Mutating a nanobody against a PRC-barrel protein

The target was a PRC-barrel domain-containing protein from Gammaproteobacteria: MQHNEKWRLQDLLGKAILNNRHQLLGHIVDVEIVPDDGRINFVELQIDDAKPARSVFVPWTQISVDIAGSKLTAPFGLRFLRSISQPRD

The starting nanobody, numbered sequentially along its chain, was: QVQLQESGGGLVQAGGSLRLSCAKSGRRAFIFELGWFRQAPGKEREFVAAINLLDETINYADSVKGRFTILRDKGMNTAYLQMNSLEPEDTAVYYCAARGLSGYGTGGWSFWGQGTQVTVSS

Predicted complex (target, then binder):
């Protein structure tokens, strides 16, 4: 059940992204898709529960999918992501 | 999407100081480096200073080392260039620039402001 060659959008929304040190970076709240071919360009990663919450747009190419099928990681520190984050619209 | 806007340029006498600011607006980019470039009339655009946001490494062009300082305000997503001991040779249009990863693109200097004029008189 961990092997998943295809995901629905609802499988991505709400999914956690961790870093290589097993720290939670945040949860996916939106996805930017390129209409020409349907590829994911960015995910919007919400990094806190403030009002409005802060988020970062993370390139899909920086996100690794665990072959077991349910784990997303990105190679960034929490301090860095917070430092480049902005309030959500 | 992302736009950069410089401010703080102007006319100053040799030996004087100026601080340039770069404000970033827009959200759909992953910016990992902020920098300053300049272009004097009839010359190619040249690198001045940059700060890497991942590790806070700072690099300066040799011509400005010891006189210019790049600074960043993390809370405002604003970069600054403090320019001290200005010389007439520093006269140029100064550009703020940012390096971003755009999905499947390269990490080049992809975002540029419109520039702010700095004029240093004798």
């Amino acid at each position: 059940m961990q092997h998943n060659e295809k995901w629905r959008l609802q499988d991505l929304l709400g999914k956690a992204i961790l870093n290589n040190r097993h720290q939670l970076l945040g949860h996916i709240v939106d996805v930017e898709i390129v209409p020409d071919d349907g590829r994911i360009n960015f995910v919007e990663l919400q990094i806190d529960d403030a009002k409005p919450a802060r988020s970062v747009f993370v390139p899909w190419t920086q996100i690794s999918v665990d072959i077991a099928g349910s784990k997303l990681t990105a190679p960034f520190g929490l301090r860095f992501l917070r430092s480049i984050s902005q309030p959500r619209d | 999407q992302v736009q950069l806007q410089e401010s703080g340029g102007g006319l100053v006498q040799a030996g004087g100081s100026l601080r340039l600011s770069c404000a970033k607006s827009g959200r759909r980019a992953f910016i990992f480096e902020l920098g300053w470039f300049r272009q004097a009339p009839g010359k190619e655009r040249e690198f001045v200073a940059a700060i890497n946001l991942l590790d806070e490494t700072i690099n300066y062009a040799d011509s400005v080392k010891g006189r210019f300082t790049i600074l960043r305000d993390k809370g405002m997503n604003t970069a600054y260039l403090q320019m001290n001991s200005l010389e007439p040779e520093d006269t140029a249009v100064y550009y703020c620039a940012a390096r971003g990863l755009s999905g499947y693109g390269t990490g080049g200097w992809s975002f540029w402001g419109q520039g702010t004029q700095v004029t240093v008189s004798s």

Every structure and binding effect here was computed, and none was measured.

The first mutant carried F30Y, I31P and G103S. In the nanobody's CDR1, F30 lay against target P59, F76, F80 and I84, and I31 grazed that patch. In CDR3, the G103 backbone hydrogen-bonded to target N41 and T61. By the model, this mutant was far less likely to bind. It had no reliable pose to reveal why, and the starting design remained the template, the best design so far.

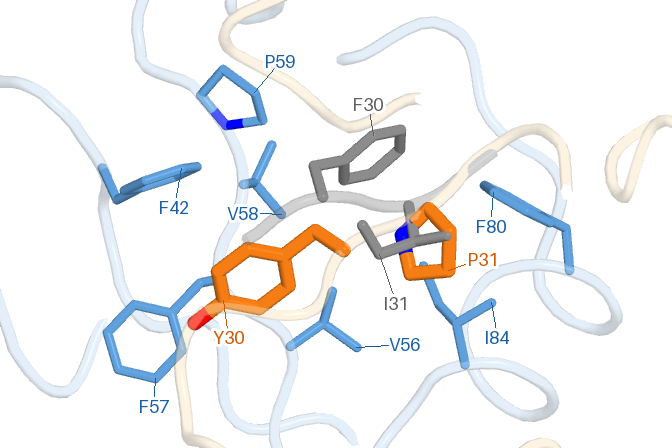
F30Y and I31P on the template's pose near target F57, P59, F80 and I84, with old side chains gray, new ones orange and target residues blue. Only one of the repeated predictions is pictured each time, with dashes for its possible hydrogen bonds; the description keeps to bonds found in a majority of the models.

F30Y next came with R28K, replacing a CDR1 arginine that formed a salt bridge with target E32 and leaned on F57. Binding became far less likely in the model, again without a trustworthy pose. Both mutants had put a hydroxyl into a greasy patch, a possible shared cost.

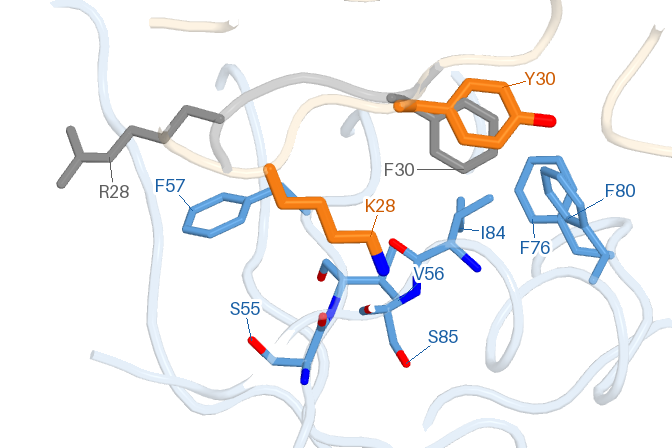
F30Y and R28K on the template's pose, near target F57, F76 and F80.

F30D was combined with L53F and L54M in CDR2, where both leucines touched target F80 and L54 also reached F76. The model judged this mutant less likely to bind. The pose shifted, D30 rested on target F57, and R27 lost several hydrogen bonds. Aspartate probably suited the hydrophobic patch poorly.

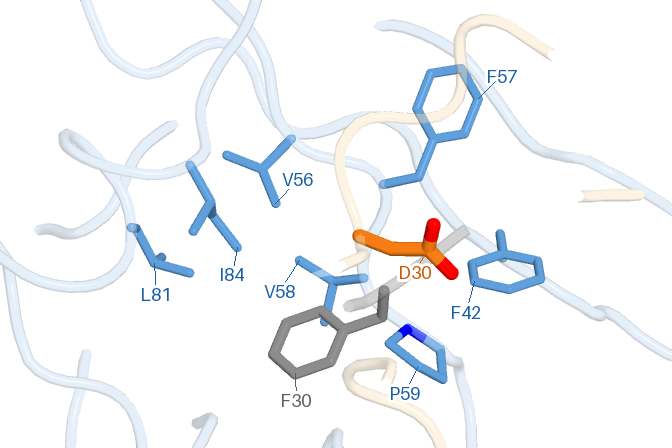
F30D near target F57, P59 and I84.

Then came L34V, L54M and L101I. L34 had no steady contact, L54 touched target F76 and F80, and L101 in CDR3 met target Q62. This mutant was more likely to bind, by the model, and became the template. M54 kept both partners, I101 packed against target P59, and F30 gained target V56. Better nonpolar fit may explain it, though no mutation was isolated.

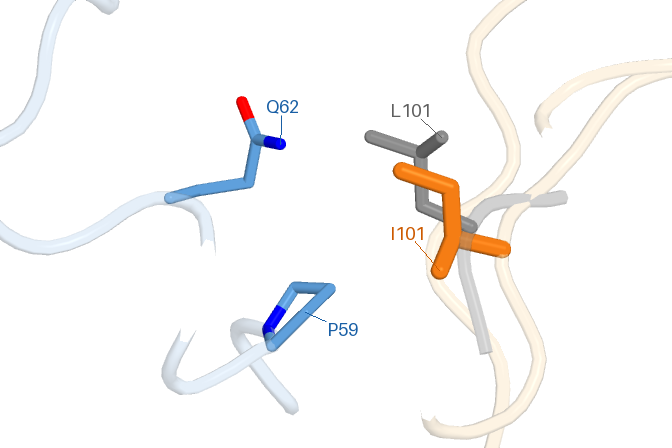
L101I beside target P59 and Q62.

L53F returned with G100S. L53 now lay on target F80 and I84, while G100 had no lasting contact. The predicted likelihood of binding rose, and both mutations were kept. F53 held the same partners, perhaps covering them more fully, and S100 made no steady contact. Framework N77 gained a backbone hydrogen bond to target I84, and Y104 traded target I40 and T61 for a hydrogen bond to R39.

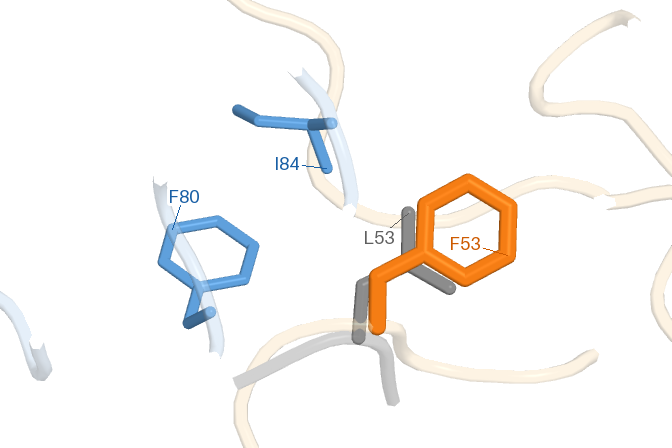
L53F beside target F80 and I84.

M54Y and G103N replaced the methionine on target F76 and F80 and the glycine bonded to target N41. The model made binding far less likely and found no dependable pose. Crowding was conceivable, but there were no contacts to confirm it.

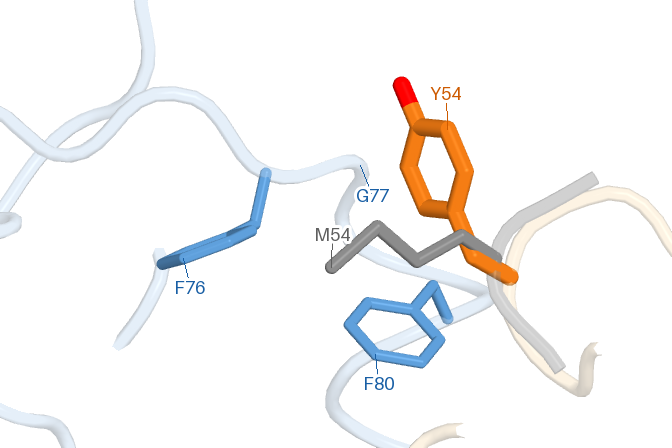
M54Y on the template's pose, near target F76 and F80.

R27L, I101F and G103L followed. R27 in CDR1 made a salt bridge with target E44, hydrogen-bonded to S55, Q86 and P87, and lay along F57. I101 touched target P59 and Q62, and G103 bonded to N41. The result was far less likely to bind, by the model. L27 retained only target Q86, F101 only Q62, and L103 met R39 and N41. Losing the arginine's polar network was the likeliest cause.

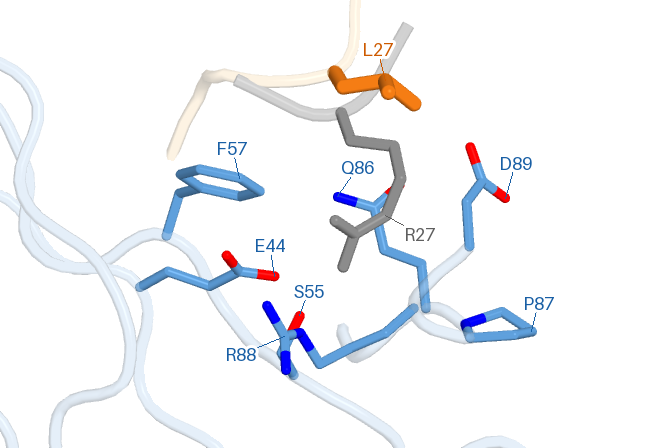
R27L near target E44, S55, F57 and Q86.

S102N and G107I altered CDR3, where S102 brushed target P59 and T61 and G107 had no steady partner. The model rated this mutant more likely to bind, making it the template. Neither new side chain made firm contact, although the G103 backbone now bonded to target R39. The benefit may have come indirectly, through loop shape.

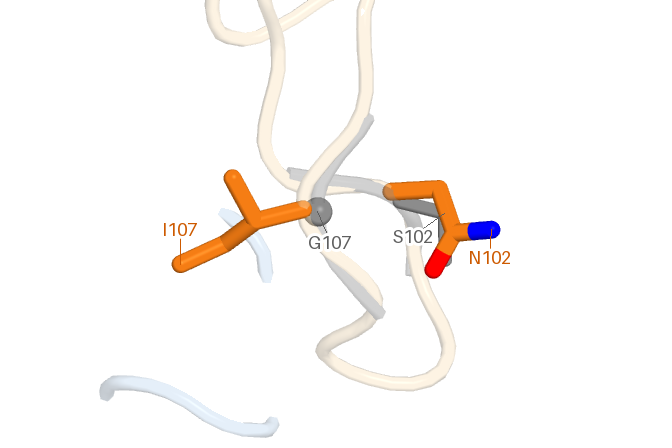
S102N and G107I, with no target residue close enough to draw.

G103T, Y104G and G105D rewrote the stretch where G103 and Y104 held target R39 and G105 skimmed T61 and Q62. Binding was about as likely as before in the model, so the template stayed. G104 lost contact, but T103 hydrogen-bonded to target N41 and D105 to Q62. The new bonds seemingly offset the old, and position 103 could evidently take a side chain in this setting.

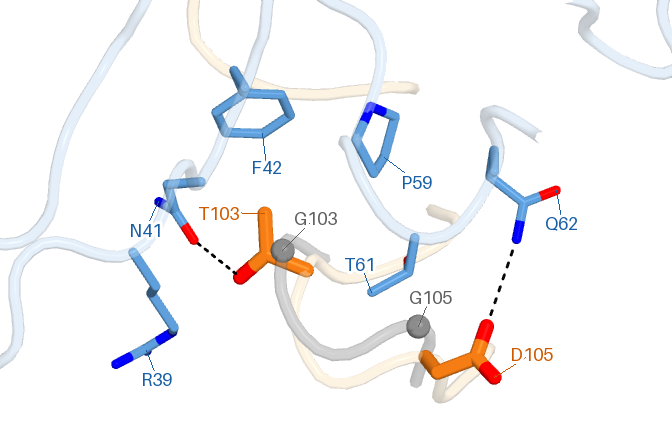
G103T and G105D near target R39, N41, T61 and Q62.

R28N and N102V removed the arginine paired with target E32 and an asparagine that only skirted the target. By the model, the chance of binding fell sharply. N28 still touched target F57 but had no salt bridge, and V102 made no steady contact. The missing charge pair was the more obvious suspect.

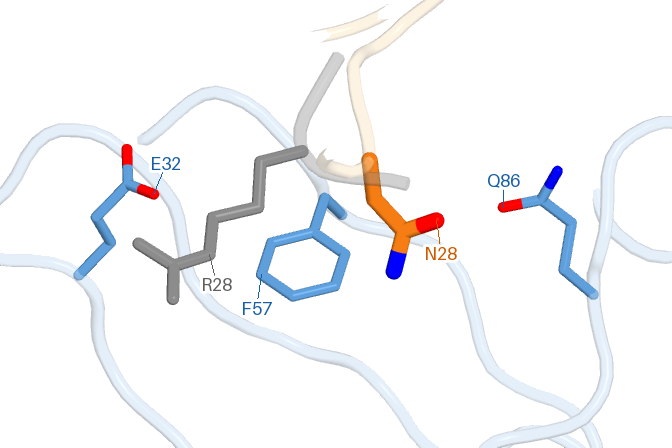
R28N near target E32, F57 and Q86.

The next mutant held F32Y, E56D and N102D. F32 in CDR1 rested on target F80, E56 in CDR2 formed a salt bridge with target R79, and N102 was peripheral. The model found it about equally likely to bind, and it was not adopted. Y32 kept target F80, D102 stayed peripheral, and the shorter D56 scarcely reached R79, suggesting that this bridge was dispensable.

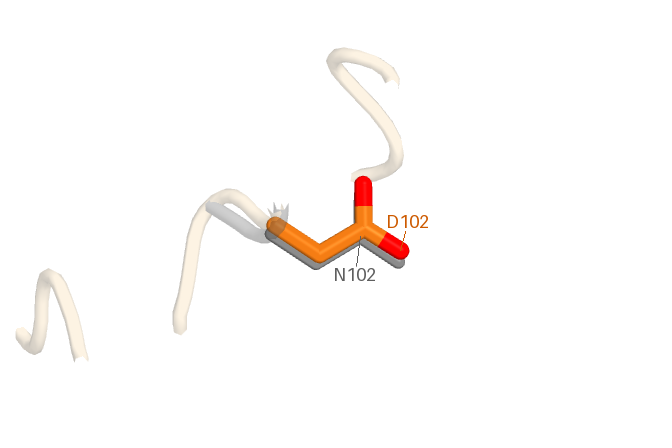
N102D, with no target residue close enough to draw.

E56D reappeared with R27H and Y104W, so the residues holding target R79, E44 and R39 all changed. This combination was less likely to bind, by the model. H27 merely grazed target F57 and Q86, D56 again lost its bridge, and W104 lay on R39 without a hydrogen bond. Histidine, shorter and mostly neutral, probably could not stand in for arginine.

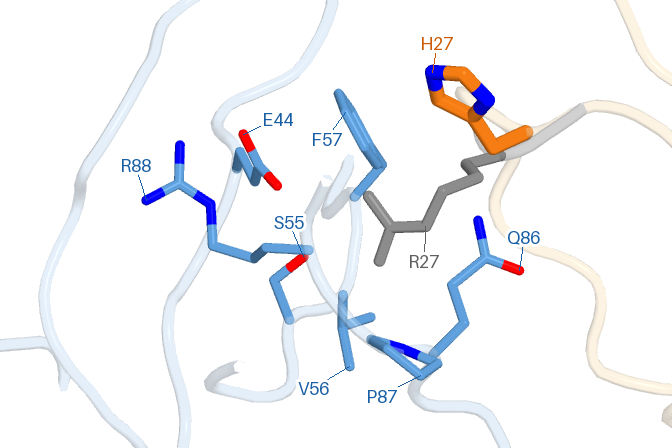
R27H near target E44, S55, F57 and Q86.

I31G and G103E changed an isoleucine that lightly touched target I84 and the glycine bonded to target R39. The model put binding as far less likely and gave no credible pose. Despite its slight contact, I31 may have helped shape CDR1, though G103E could equally have been responsible.

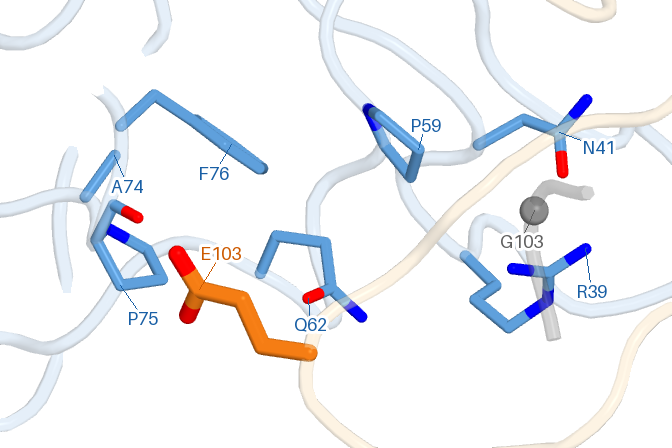
G103E on the template's pose, near target R39, N41 and Q62.

R28K and I31R revisited the arginine on target E32 and the isoleucine beside target I84. Here too binding was far less likely by the model, with no convincing pose. Lysine kept the charge but lacked arginine's flat, multiply bonding head. Either that or the charge at 31 might have mattered.

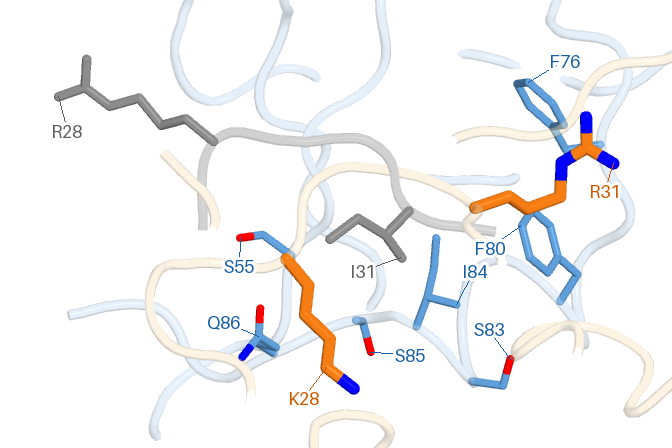
R28K and I31R on the template's pose, near target F80, I84 and Q86.

F53L and I101K replaced the ring on target F80 and I84 and the isoleucine on target P59 and Q62. The modelled likelihood of binding dropped steeply. L53 kept only target F80, K101 barely reached the surface, and F30 and F32 lost packing too. Weakened hydrophobic contact was a plausible reason.

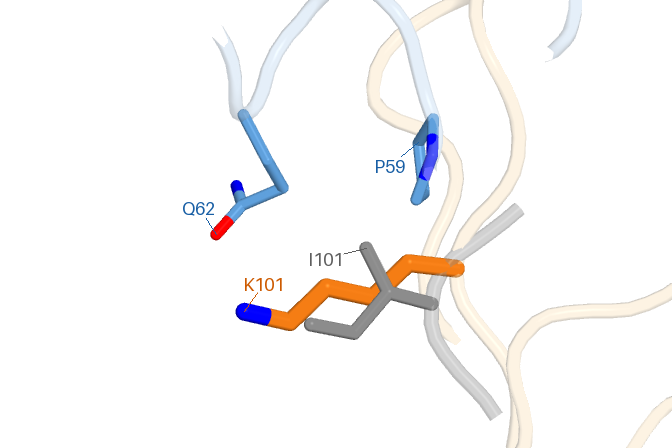
I101K beside target P59 and Q62.

F30M and G103Y changed the central ring, by now also touching target L81, and the glycine at target R39. This mutant came out less likely to bind in the model. M30 covered much of the same patch, while Y103 settled on target R39 and T61 and Y104 lost its packing there. Methionine may have filled the site less snugly, or the tyrosines may have competed.

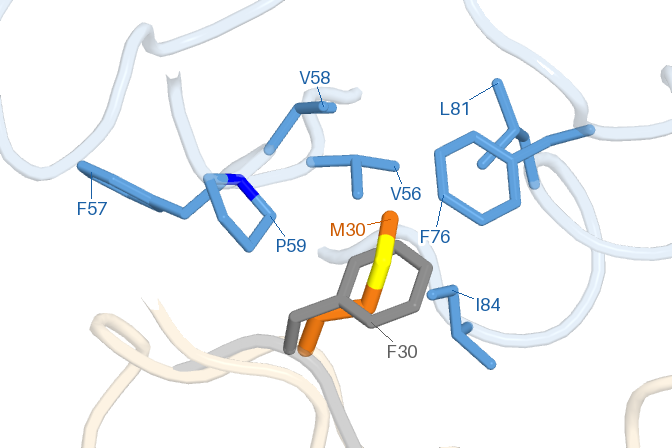
F30M near target V58, P59, F76, L81 and I84.

A29P and Y104W replaced a CDR1 alanine that brushed target F42 and F57 and the tyrosine bonded to target R39. By the model, the pair was far less likely to bind. P29 grazed only target F42, W104 packed without its hydrogen bond, and framework K24 lost its bond to target Q86. Proline may have strained CDR1, but these modest contact changes did not explain so large a fall.

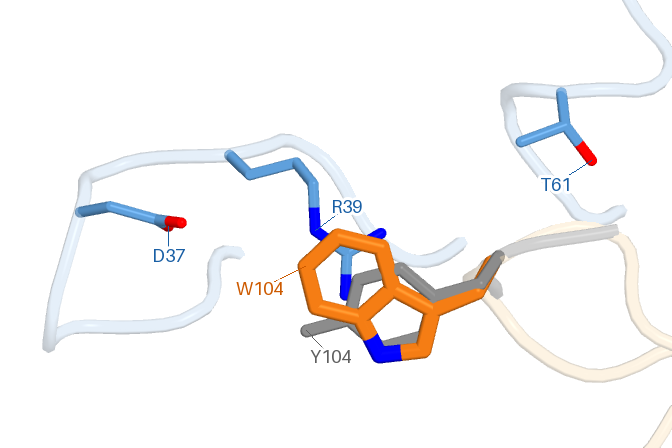
Y104W near target D37, R39 and T61.

The best design was therefore the template that carried L34V, L53F, L54M, G100S, L101I, S102N and G107I. With a confidently predicted interface, it was far more likely to bind than the start, by the model.

Its sequence was: QVQLQESGGGLVQAGGSLRLSCAKSGRRAFIFEVGWFRQAPGKEREFVAAINFMDETINYADSVKGRFTILRDKGMNTAYLQMNSLEPEDTAVYYCAARSINGYGTIGWSFWGQGTQVTVSS

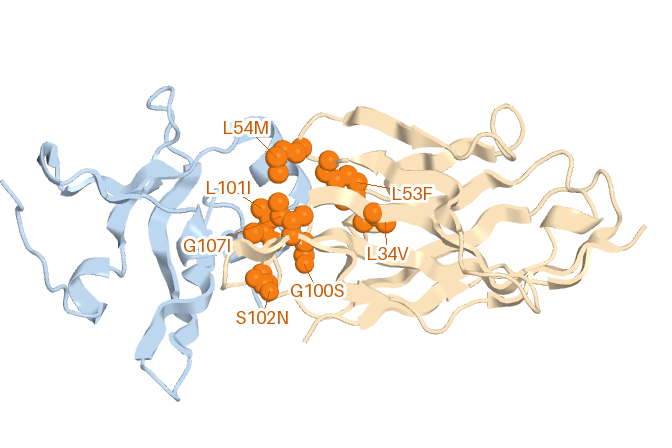
The final complex, with the target pale blue, the nanobody pale orange and side chains that differ from the start as orange spheres.

The predictions favored two things above all. One was a pair of nanobody arginines, R27 for target E44 and the backbone of S55, Q86 and P87, and R28 for target E32. The other was nonpolar cover for target P59, F76, F80, L81 and I84, centered on the nanobody's F30 and supported by an aromatic at 32, F53, M54 and I101. Framework K24, R72 and N77 added hydrogen bonds along the target's S83 to Q86 stretch. Nanobody positions 56 and 102 looked more forgiving, and G103 and Y104 at target R39 could be exchanged for another set of polar contacts without predicted gain.

The predictions argued against replacing either arginine or I31, polar groups at 30, proline in CDR1, lysine at 101, tryptophan at 104 and large side chains at 103. Since mutations always came in groups, each of these cautions remained an inference.